Reshaping an antibody Fv against adenosylmethionine decarboxylase

A lone histidine sits in a loop at one edge of this site on bacterial adenosylmethionine decarboxylase. The rest of the site is largely helical and rich in aspartate and glutamate, with a few leucines and basic residues among them.

Target sequence: MGVKKPEFGFGVHLMMDGYGCHRDLLEDIGLIYNFLDEYPAAMDMTKIMPPYVFRYNGAVPEDWGISGFVLIAESHISIHTFPEKLYLSVDIFSCKPFDVDKAVEAIRDQFQIKKYEMNVLDRGQEFPNTLSASAQVVRMDRSLRQRTR

Starting Fv: VH: DVQLQESGPSLVKPSQTLSLTCSVTGDSLSKNPWSWIRKFPGNRLEYMGYVLTNGKTGYNPSLKSRISITRDTSKNQYYLDLNSVTTEDTATYYCANFNLKYWGQGTLVTVSA VL: DIVLTQSPATLSVTPGNSVSLSCRASQSVDDLLHWYQQKSHESPRLLIKAASTLFSGIPSRFSGSGSGTDFTLSINSVETEDFGMYFCQQNYDDIYTFGGGTKLEIK

Folding the sequences together gives this model.
């Protein structure tokens, strides 16, 4: 029985960096908490914890911001802001498929992002999604030895 | 399903304060920011200002000395006060969400002696 | 302050024909330019978000293009319900501005 491509692969990682954001939105802990609290449901994903959001004060006065994350089943969402630099970063990693373009638009609207960059990676490409695929990994692992470099 | 409804007087005398209420259903004032916009006779639209989820406000500089936007999260309402009005403040006033996706129906306020 | 200049001020069209409306910004707003329709006695209705993204529930005969300073709203095969005012709006600045509007009327 052959192994199909859909039987392997953990999930998609969206990495987004925003520039020129609305400063007041980037320092609003409540807004960031509410986004992390409600957005998983908009992606049909389930939180496994309440969001944790806090103010970070860096070594220099302008390097402060808000950091937050929420764990969802087998994945996460995280946000980091630097209001003095009008910058934010957002990570969405999930084993459940989601519409990347809709996610980018939602984040962009939420923080009024003027310019952004994004990267999308398929992660865990050898992760077995079925018992038959898992059994194949075990057989291959017995024939393949990892060596310390 | 977000709905917004403006309410307040339709007639205000010059030098008085124009006071309007926006009632929001289908969303929470404590979770999202909200806006006021007006449309003058002749179809000119002017963004007036906003109130954020933490209560912070931003105002159009042309109105800064006269405008106040406040809210009552327990009633899910936010308010516009515009002081010292003149006939030039005659307009249709709209409440809307921050990104102007959802608008109220608008209320015409006439400033006349 | 970012000034949005719309042209033409009035556009007369026979239903079934296609039209294009222009919005020019006094400085670059990247793609942060949005289009609204307003019919008599109604509130503004968002049509196009971020220059080219069709808002949910808006007919596909509407489309937007442009970036920087020059933007276009196109209506393919105008219908009788499309007559009214059209406004562009920028949120590049924290205090938004609107264009002066284009009136679309029946020829």
């Amino acid at each position: 029985m052959g192994v199909k491509k859909p039987e392997f692969g953990f999930g998609v990682h969206l990495m987004m960096d925003g520039y020129g954001c609305h400063r007041d939105l980037l320092e609003d802990i409540g807004l960031i908490y509410n986004f992390l609290d409600e957005y998983p449901a908009a992606m049909d994903m389930t939180k496994i914890m309440p969001p944790y959001v806090f103010r970070y004060n860096g070594a220099v006065p302008e390097d402060w911001g808000i950091s937050g994350f929420v764990l969802i089943a087998e994945s996460h969402i995280s946000i980091h802001t630097f209001p003095e630099k009008l910058y934010l970063s957002v990570d969405i990693f999930s084993c459940k498929p989601f519409d990347v373009d809709k996610a980018v638009e939602a984040i962009r609207d939420q923080f009024q992002i003027k310019k952004y960059e994004m990267n999308v990676l398929d992660r865990g490409q050898e992760f077995p999604n079925t018992l038959s695929a898992s059994a194949q990994v075990v057989r291959m692992d017995r024939s393949l030895r990892q060596r310390t470099r | 399903d977000v709905q917004l409804q403006e309410s307040g007087p339709s007639l205000v005398k010059p030098s008085q304060t124009l006071s309007l209420t926006c009632s929001v259903t289908g969303d929470s004032l404590s979770k999202n920011p909200w806006s006021w916009i007006r449309k003058f006779p002749g179809n000119r639209l002017e963004y007036m200002g906003y109130v954020l989820t933490n209560g912070k406000t931003g105002y159009n500089p042309s109105l800064k000395s006269r405008i106040s936007i406040t809210r009552d999260t327990s009633k899910n309402q936010y308010y516009l006060d515009l002081n010292s009005v003149t006939t030039e403040d005659t307009a249709t006033y709209y409440c809307a969400n921050f990104n102007l996706k959802y608008w109220g129906q608008g209320t015409l306020v006439t400033v006349s002696a | 302050d970012i000034v949005l200049t719309q042209s033409p001020a009035t556009l007369s069209v026979t239903p079934g024909n296609s039209v294009s409306l222009s919005c020019r910004a006094s400085q670059s707003v990247d793609d942060l330019l949005h289009w609204y329709q307003q019919k008599s006695h109604e509130s503004p209705r968002l049509l196009i978000k971020a220059a080219s993204t069709l808002f949910s529930g808006i007919p596909s005969r509407f489309s937007g293009s442009g970036s920087g300073t020059d933007f276009t709203l196109s209506i393919n095969s105008v219908e009788t319900e499309d007559f009214g005012m059209y406004f562009c709006q920028q949120n590049y600045d924290d205090i938004y501005t609107f264009g002066g509007g284009t009136k679309l009327e029946i020829k």

Each effect described here rests on how a model judged a predicted structure, so neither structures nor outcomes were measured. Numbering is sequential along each chain. Antibody residues are labelled VH or VL, and unlabelled residues belong to the target. Each variant was built on and compared with the baseline, the best design up to that point.

The first substitution was threonine in place of VH Leu52, a CDR-H2 residue that lay against Asp24 and Leu25. It made predicted binding stronger and became the baseline. The threonine only grazed Asp24 and Asp28, but VH Tyr50 gained packing and a hydrogen bond with Asp24, and the VH Thr53 backbone bonded to Asp28. A smaller, more polar residue probably let its neighbours settle onto this acidic patch.

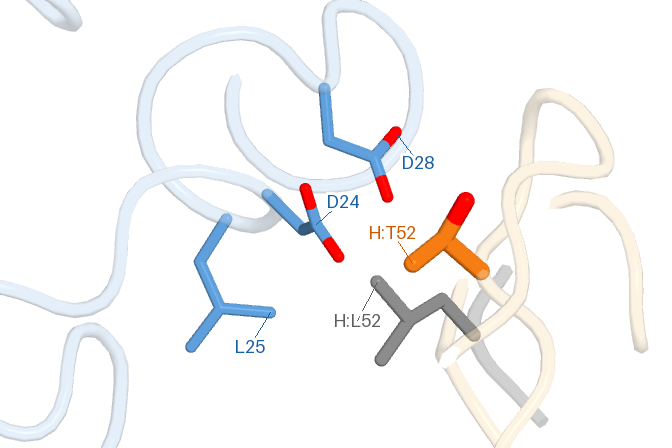
Threonine in place of VH Leu52 near Asp24, Leu25 and Asp28, with the old side chain gray, the new one orange and target residues blue. In every panel, a dashed line is a polar contact in that particular model; the text goes by what most predictions agree on, which may be fewer bonds.

Next came leucine in place of VH Trp34, phenylalanine in place of VL Leu32 and asparagine in place of VL Asp94. The tryptophan had no stable target contact, while the VL residues rested on Lys114 and His22 respectively. For this variant, predicted affinity improved, and all three were kept. VH Leu34 stayed clear of the target, VL Phe32 spread across Arg108, Gln112 and Lys114, and VL Asn94 added a hydrogen bond to His22. Either VL change might have outweighed the lost salt bridge from VH Lys31 to Glu38.

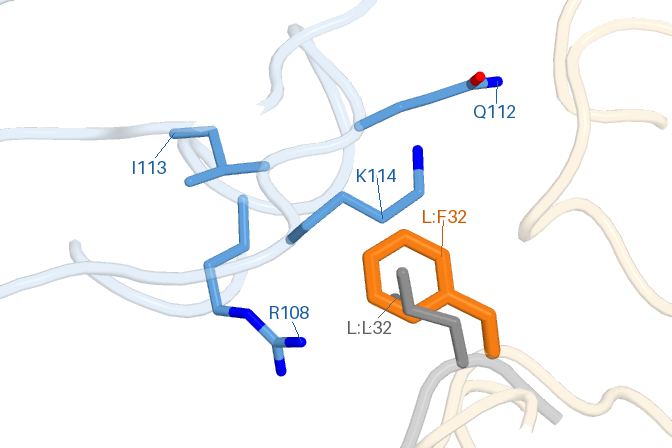
Phenylalanine in place of VL Leu32, with Arg108, Gln112, Ile113 and Lys114.

Another variant put histidine in place of VH Asn32, which bonded to Asn34; leucine in place of VH Thr52, which grazed Asp24 and Asp28; and aspartate in place of VH Asn54, which bonded to the Glu27 backbone. Here the substitutions lowered predicted binding. The histidine bonded to Glu38, but the aspartate brought negative charge beside Asp28, and VH Tyr50 lost contacts with His22 and Asp24. Repulsion and crowding were both plausible causes.

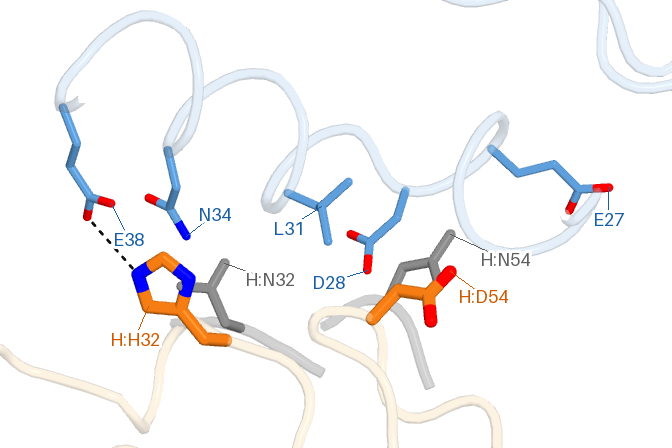
Aspartate in place of VH Asn54 and histidine in place of VH Asn32, with Glu27, Asp28, Asn34 and Glu38.

Lysine in place of VL Phe32 removed the CDR-L1 ring that covered Arg108, Gln112 and Lys114. It made no clear difference to predicted binding and was not kept. The lysine bonded to the Ile113 backbone, perhaps offsetting the lost packing and its own charge near Arg108.

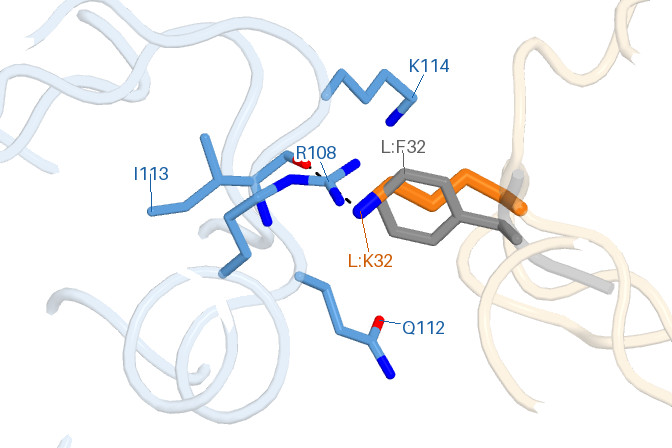
Lysine in place of VL Phe32, with Arg108, Gln112, Ile113 and Lys114.

Serine in place of VH Asn32 was then combined with asparagine in place of VH Gly58 and tryptophan in place of VH Lys101. The old asparagine bonded to Asn34, the glycine had no lasting contact, and the CDR-H3 lysine formed a salt bridge with Asp109. For this variant, computed affinity improved, making it the baseline. VH Ser32 brushed Leu31, VH Asn58 brushed Asp24, and VH Trp101 lay against Asp109. The tryptophan made the most substantial new contact, though this comparison could not apportion credit.

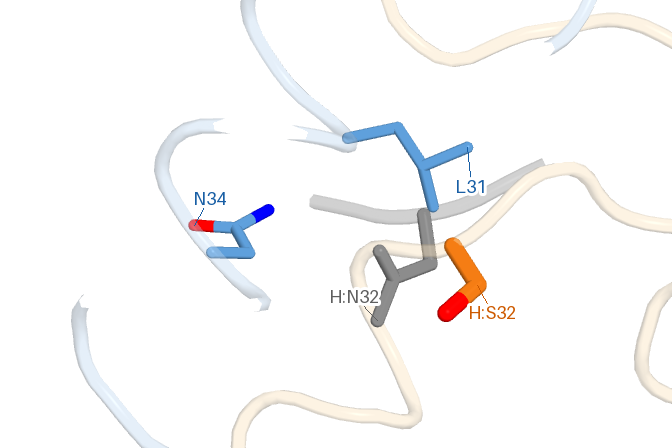
Serine in place of VH Asn32, with Leu31 and Asn34.

The following variant had aspartate in place of VH Ser32, which brushed Leu31; leucine in place of VL Phe32, now against Gln112 and Lys114; and proline in place of VL Asn94, which bonded to His22. Here the substitutions lowered modelled binding. The aspartate made only light contact, the leucine reached Lys114 alone, and the proline touched His22 without bonding. Either VL loss may have contributed.

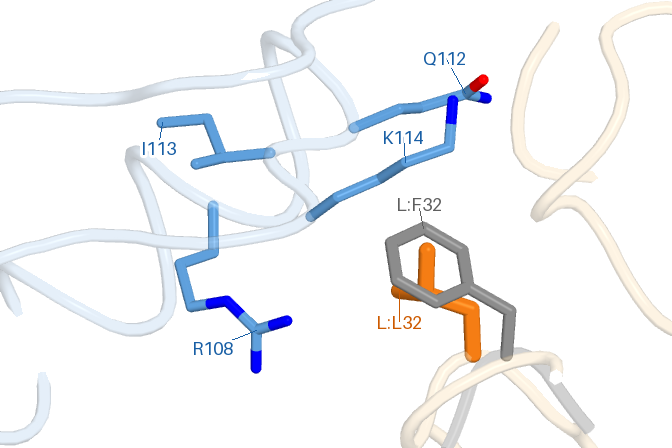
Leucine in place of VL Phe32, with Arg108, Gln112, Ile113 and Lys114.

Glycine in place of VH Ser32 came with threonine in place of VL Asp31 and phenylalanine in place of VL Tyr92. The old residues respectively brushed Leu31, paired with Arg108, and met Lys114 through packing and a backbone hydrogen bond. The changes left predicted binding about the same, and the baseline stood. Of those contacts, only packing on Lys114 survived. The others seemed dispensable, although new contacts, including VH Leu29 against Glu38, may have compensated.

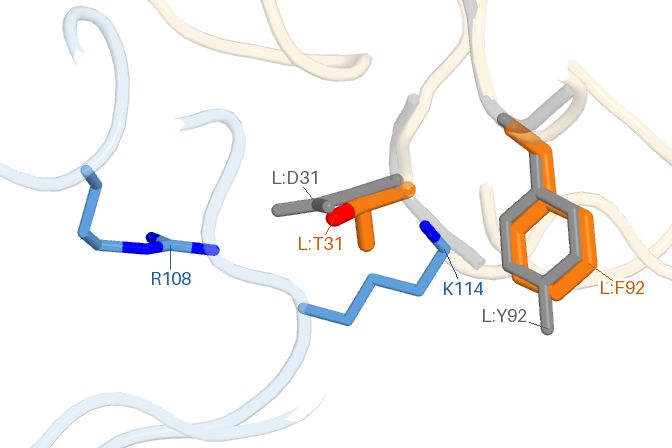
Phenylalanine in place of VL Tyr92 and threonine in place of VL Asp31, with Arg108 and Lys114.

Lysine in place of VH Trp101, which lay against Asp109, reversed a single earlier substitution. For this variant, predicted affinity declined. The salt bridge to Asp109 returned, but VH Phe98 left Gln112, VH Asn99 traded its bond to the Asp109 backbone for one to the side chain, and VL Lys49 lost its salt bridge with Glu105. Tryptophan was thus favored even beside an acid, probably because its bulk supported the surrounding contacts.

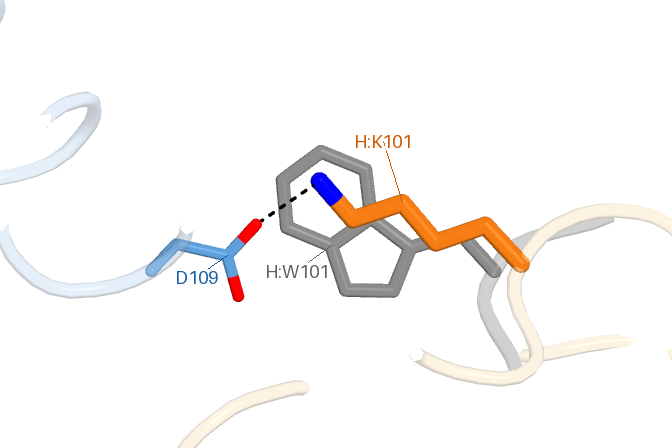
Lysine in place of VH Trp101, with Asp109.

Tyrosine in place of VH Ser32, leucine in place of VH Thr52 and phenylalanine in place of VH Trp101 changed residues that brushed Leu31, grazed Asp24 and Asp28, and covered Asp109, respectively. Here the combination lowered predicted binding. The tyrosine reached Asn34 and Glu38, and the phenylalanine still covered Asp109. With the leucine against Asp24, however, VH Tyr50 no longer packed there, again suggesting crowding.

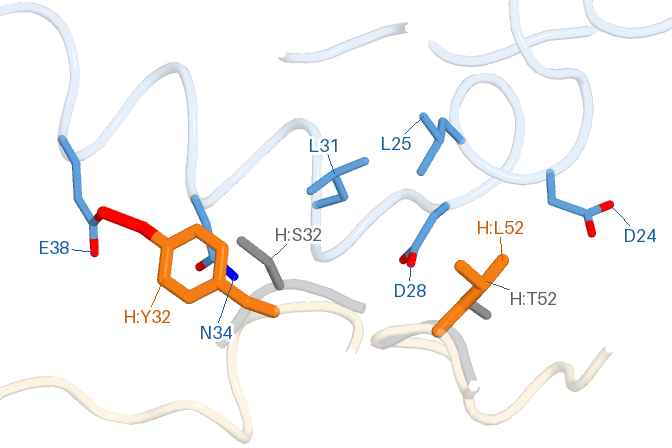
Tyrosine in place of VH Ser32 and leucine in place of VH Thr52, with Asp24, Asp28, Asn34 and Glu38.

The next set was histidine in place of VH Ser28, lysine in place of VH Asn99 and tyrosine in place of framework residue VL Lys49. The serine's backbone bonded to Glu38, the asparagine bonded to Gln112 and the Asp109 backbone, and the lysine formed salt bridges with Glu105 and Asp109. The set made predicted binding much weaker. VH His28 rested on Glu38, VH Lys99 rested on Asp109, and VL Tyr49 touched Glu105 and Asp109, bonding to the former. Packing apparently could not replace the dismantled polar network.

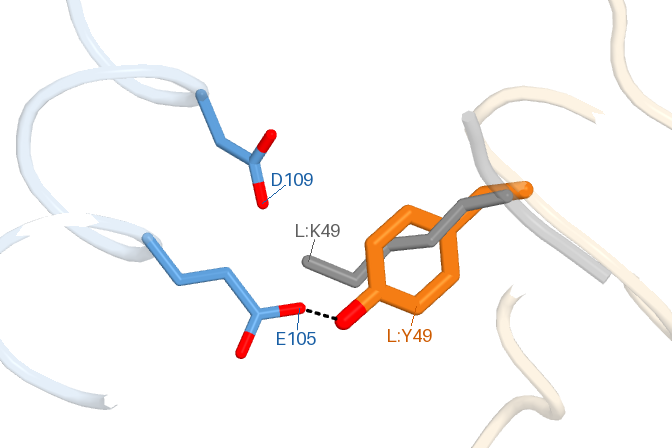
Tyrosine in place of VL Lys49, with Glu105 and Asp109.

Threonine in place of VH Ser32 and leucine in place of VH Pro33 altered two residues that only skimmed the target around Leu31. With them came phenylalanine in place of VH Tyr50, which packed against and bonded to both His22 and Asp24. For this variant, modelled affinity declined sharply. The threonine stayed peripheral and the leucine met Leu31, but VH Phe50 scarcely reached His22. The missing hydroxyl was a likely cause, though removing proline could also have altered CDR-H1.

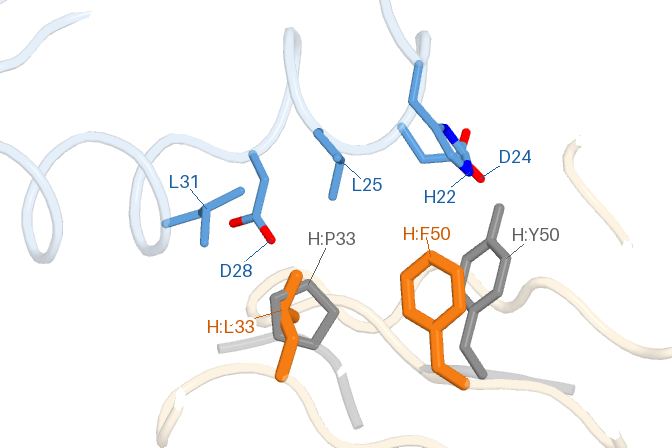
Leucine in place of VH Pro33 and phenylalanine in place of VH Tyr50, with His22, Asp24 and Leu31.

Glycine in place of VH Ser28, isoleucine in place of VH Ser32 and asparagine in place of VL Asp31 followed. The old residues respectively bonded to Glu38, brushed Leu31 and paired with Arg108. Here the substitutions kept predicted binding roughly steady, and none was adopted. Both VH positions lost contact and the asparagine only grazed Arg108, suggesting again that this salt bridge contributed little.

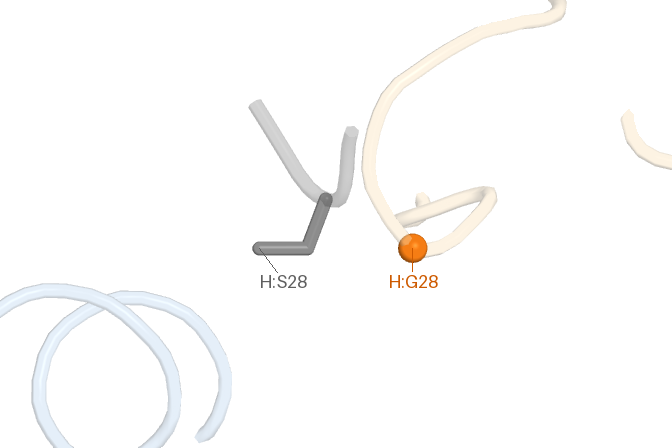
Glycine in place of VH Ser28, with the old binder laid onto the new pose and no target residue close enough to draw.

Tyrosine in place of VH Asp27 removed a negative charge that sat near Glu38. It left expected binding about the same, so the baseline stayed. The ring lay against Glu38, and the contacts did not explain why exchanging apparent repulsion for packing brought no gain.

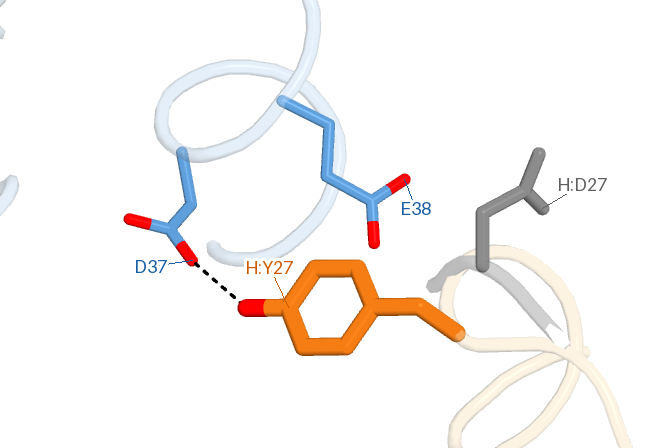
Tyrosine in place of VH Asp27, with Asp37 and Glu38.

Leucine in place of VH Thr52 and lysine in place of VH Trp101 were joined by tyrosine in place of VL Asn94. The old residues grazed Asp24 and Asp28, covered Asp109 and bonded to His22, respectively. For this variant, predicted affinity declined. The leucine packed on Asp24 and Asp28, the lysine paired with Asp109, and the tyrosine rested on His22 while bonding to the Arg23 backbone. Both VH substitutions undid earlier gains, so the tyrosine's own effect remained unknown.

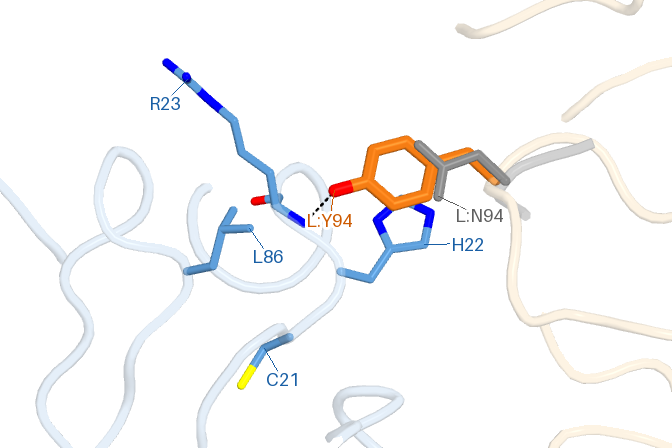
Tyrosine in place of VL Asn94, with Cys21, His22, Arg23 and Leu86.

A further variant carried histidine in place of VH Lys31, which lay against Asn34; serine in place of VH Asn99, which bonded to Gln112 and the Asp109 backbone; and tyrosine in place of VL Asp31, which paired with Arg108. Here the substitutions greatly lowered computed binding. The histidine still touched Asn34, the serine held only Gln112, and the tyrosine found no stable contact. Since the Arg108 bridge had twice been lost without evident cost, the missing bond to Asp109 was the stronger suspect.

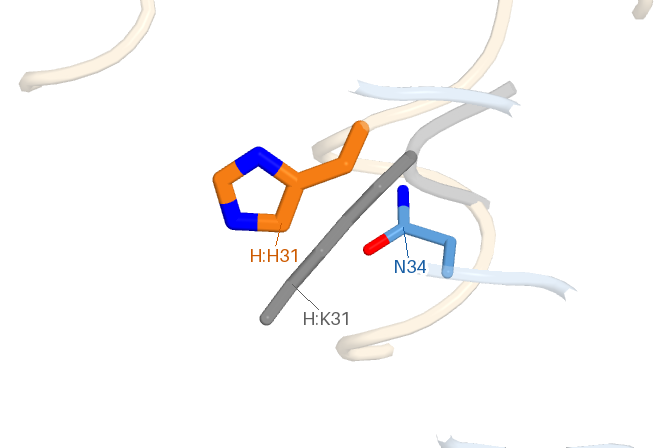
Histidine in place of VH Lys31, with Asn34.

Glutamate in place of VH Asp27 and proline in place of VH Ser28 changed the residues that lay near and bonded to Glu38, while serine in place of VH Tyr50 removed the ring on His22 and Asp24. Together they made predicted binding weaker. The glutamate remained near the like charge of Glu38, and neither proline nor serine held the target. Serine's hydroxyl was presumably too close to the backbone to make the tyrosine's bonds.

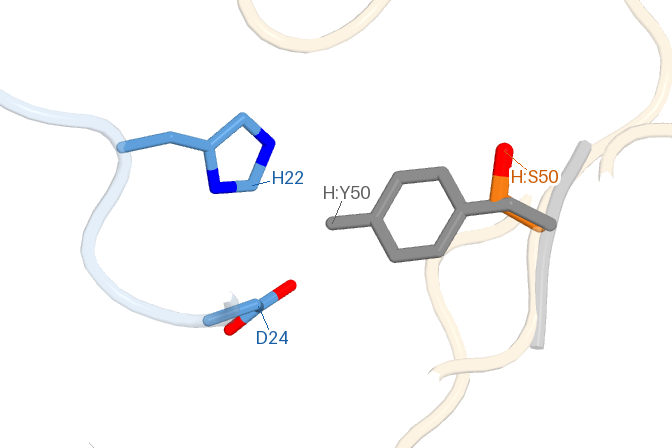
Serine in place of VH Tyr50, with His22 and Asp24.

Aspartate in place of VH Asn54, which rested on Asp28, was combined with glutamine in place of VL Asn91 and phenylalanine in place of VL Tyr96, which respectively grazed and bonded to Gln112. For this variant, predicted affinity declined. The glutamine bonded to Gln112 as the phenylalanine lost contact. The aspartate made hydrogen bonds at Asp28 and Ile29 but again placed like charges together, a possible cost alongside the lost tyrosine bond.

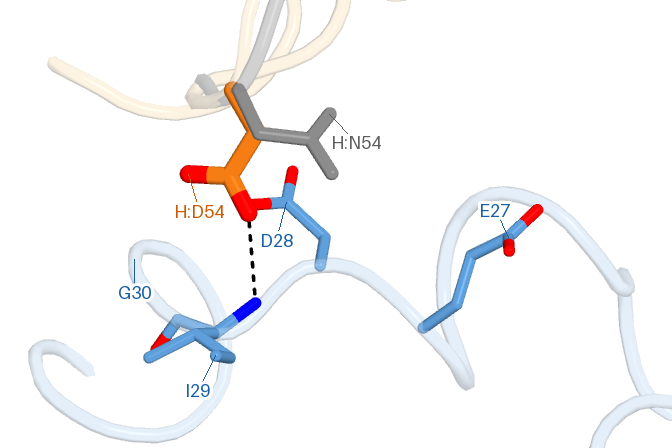
Aspartate in place of VH Asn54, with Glu27, Asp28, Ile29 and Gly30.

The best design was therefore the baseline reached with the fifth variant, carrying VH Ser32, Leu34, Thr52, Asn58 and Trp101 with VL Phe32 and Asn94. Its interface was modelled confidently, and its predicted binding was far stronger than the starting Fv's.

Final Fv: VH: DVQLQESGPSLVKPSQTLSLTCSVTGDSLSKSPLSWIRKFPGNRLEYMGYVTTNGKTNYNPSLKSRISITRDTSKNQYYLDLNSVTTEDTATYYCANFNLWYWGQGTLVTVSA VL: DIVLTQSPATLSVTPGNSVSLSCRASQSVDDFLHWYQQKSHESPRLLIKAASTLFSGIPSRFSGSGSGTDFTLSINSVETEDFGMYFCQQNYDNIYTFGGGTKLEIK

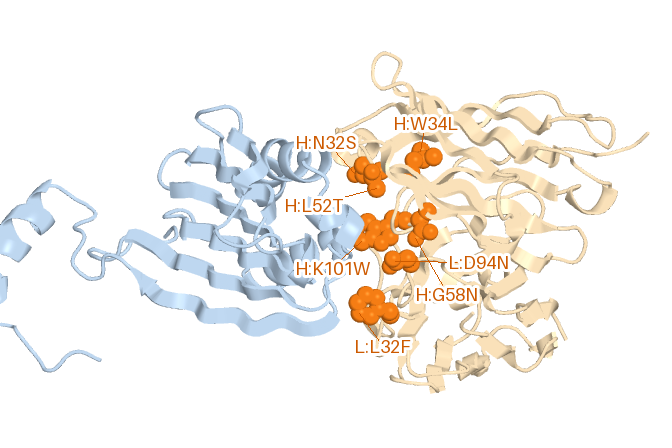
The final complex, with the target pale blue, the Fv pale orange and side chains that differ from the start as orange spheres.

The predictions favored a binder that held two regions of the target. Around His22, Asp24 and Asp28, they favored a long hydrogen-bonding aromatic at VH Tyr50, a small polar neighbour at VH Thr52, and neutral amides at VH Asn54 and VL Asn94. Around Glu105, Asp109 and Gln112, they favored bulk at VH Trp101, hydrogen bonding from VH Asn99 and a positive charge at VL Lys49. Only the threonine and tryptophan were isolated by single substitutions, so the other preferences were less certain.

Contacts with Glu38 and Arg108 appeared more negotiable, and lysine served about as well as VL Phe32. The predictions argued against leucine at VH 52, an acid facing Asp28, disturbing VH Tyr50 or VH Asn99, and giving up VH Trp101 for a salt bridge.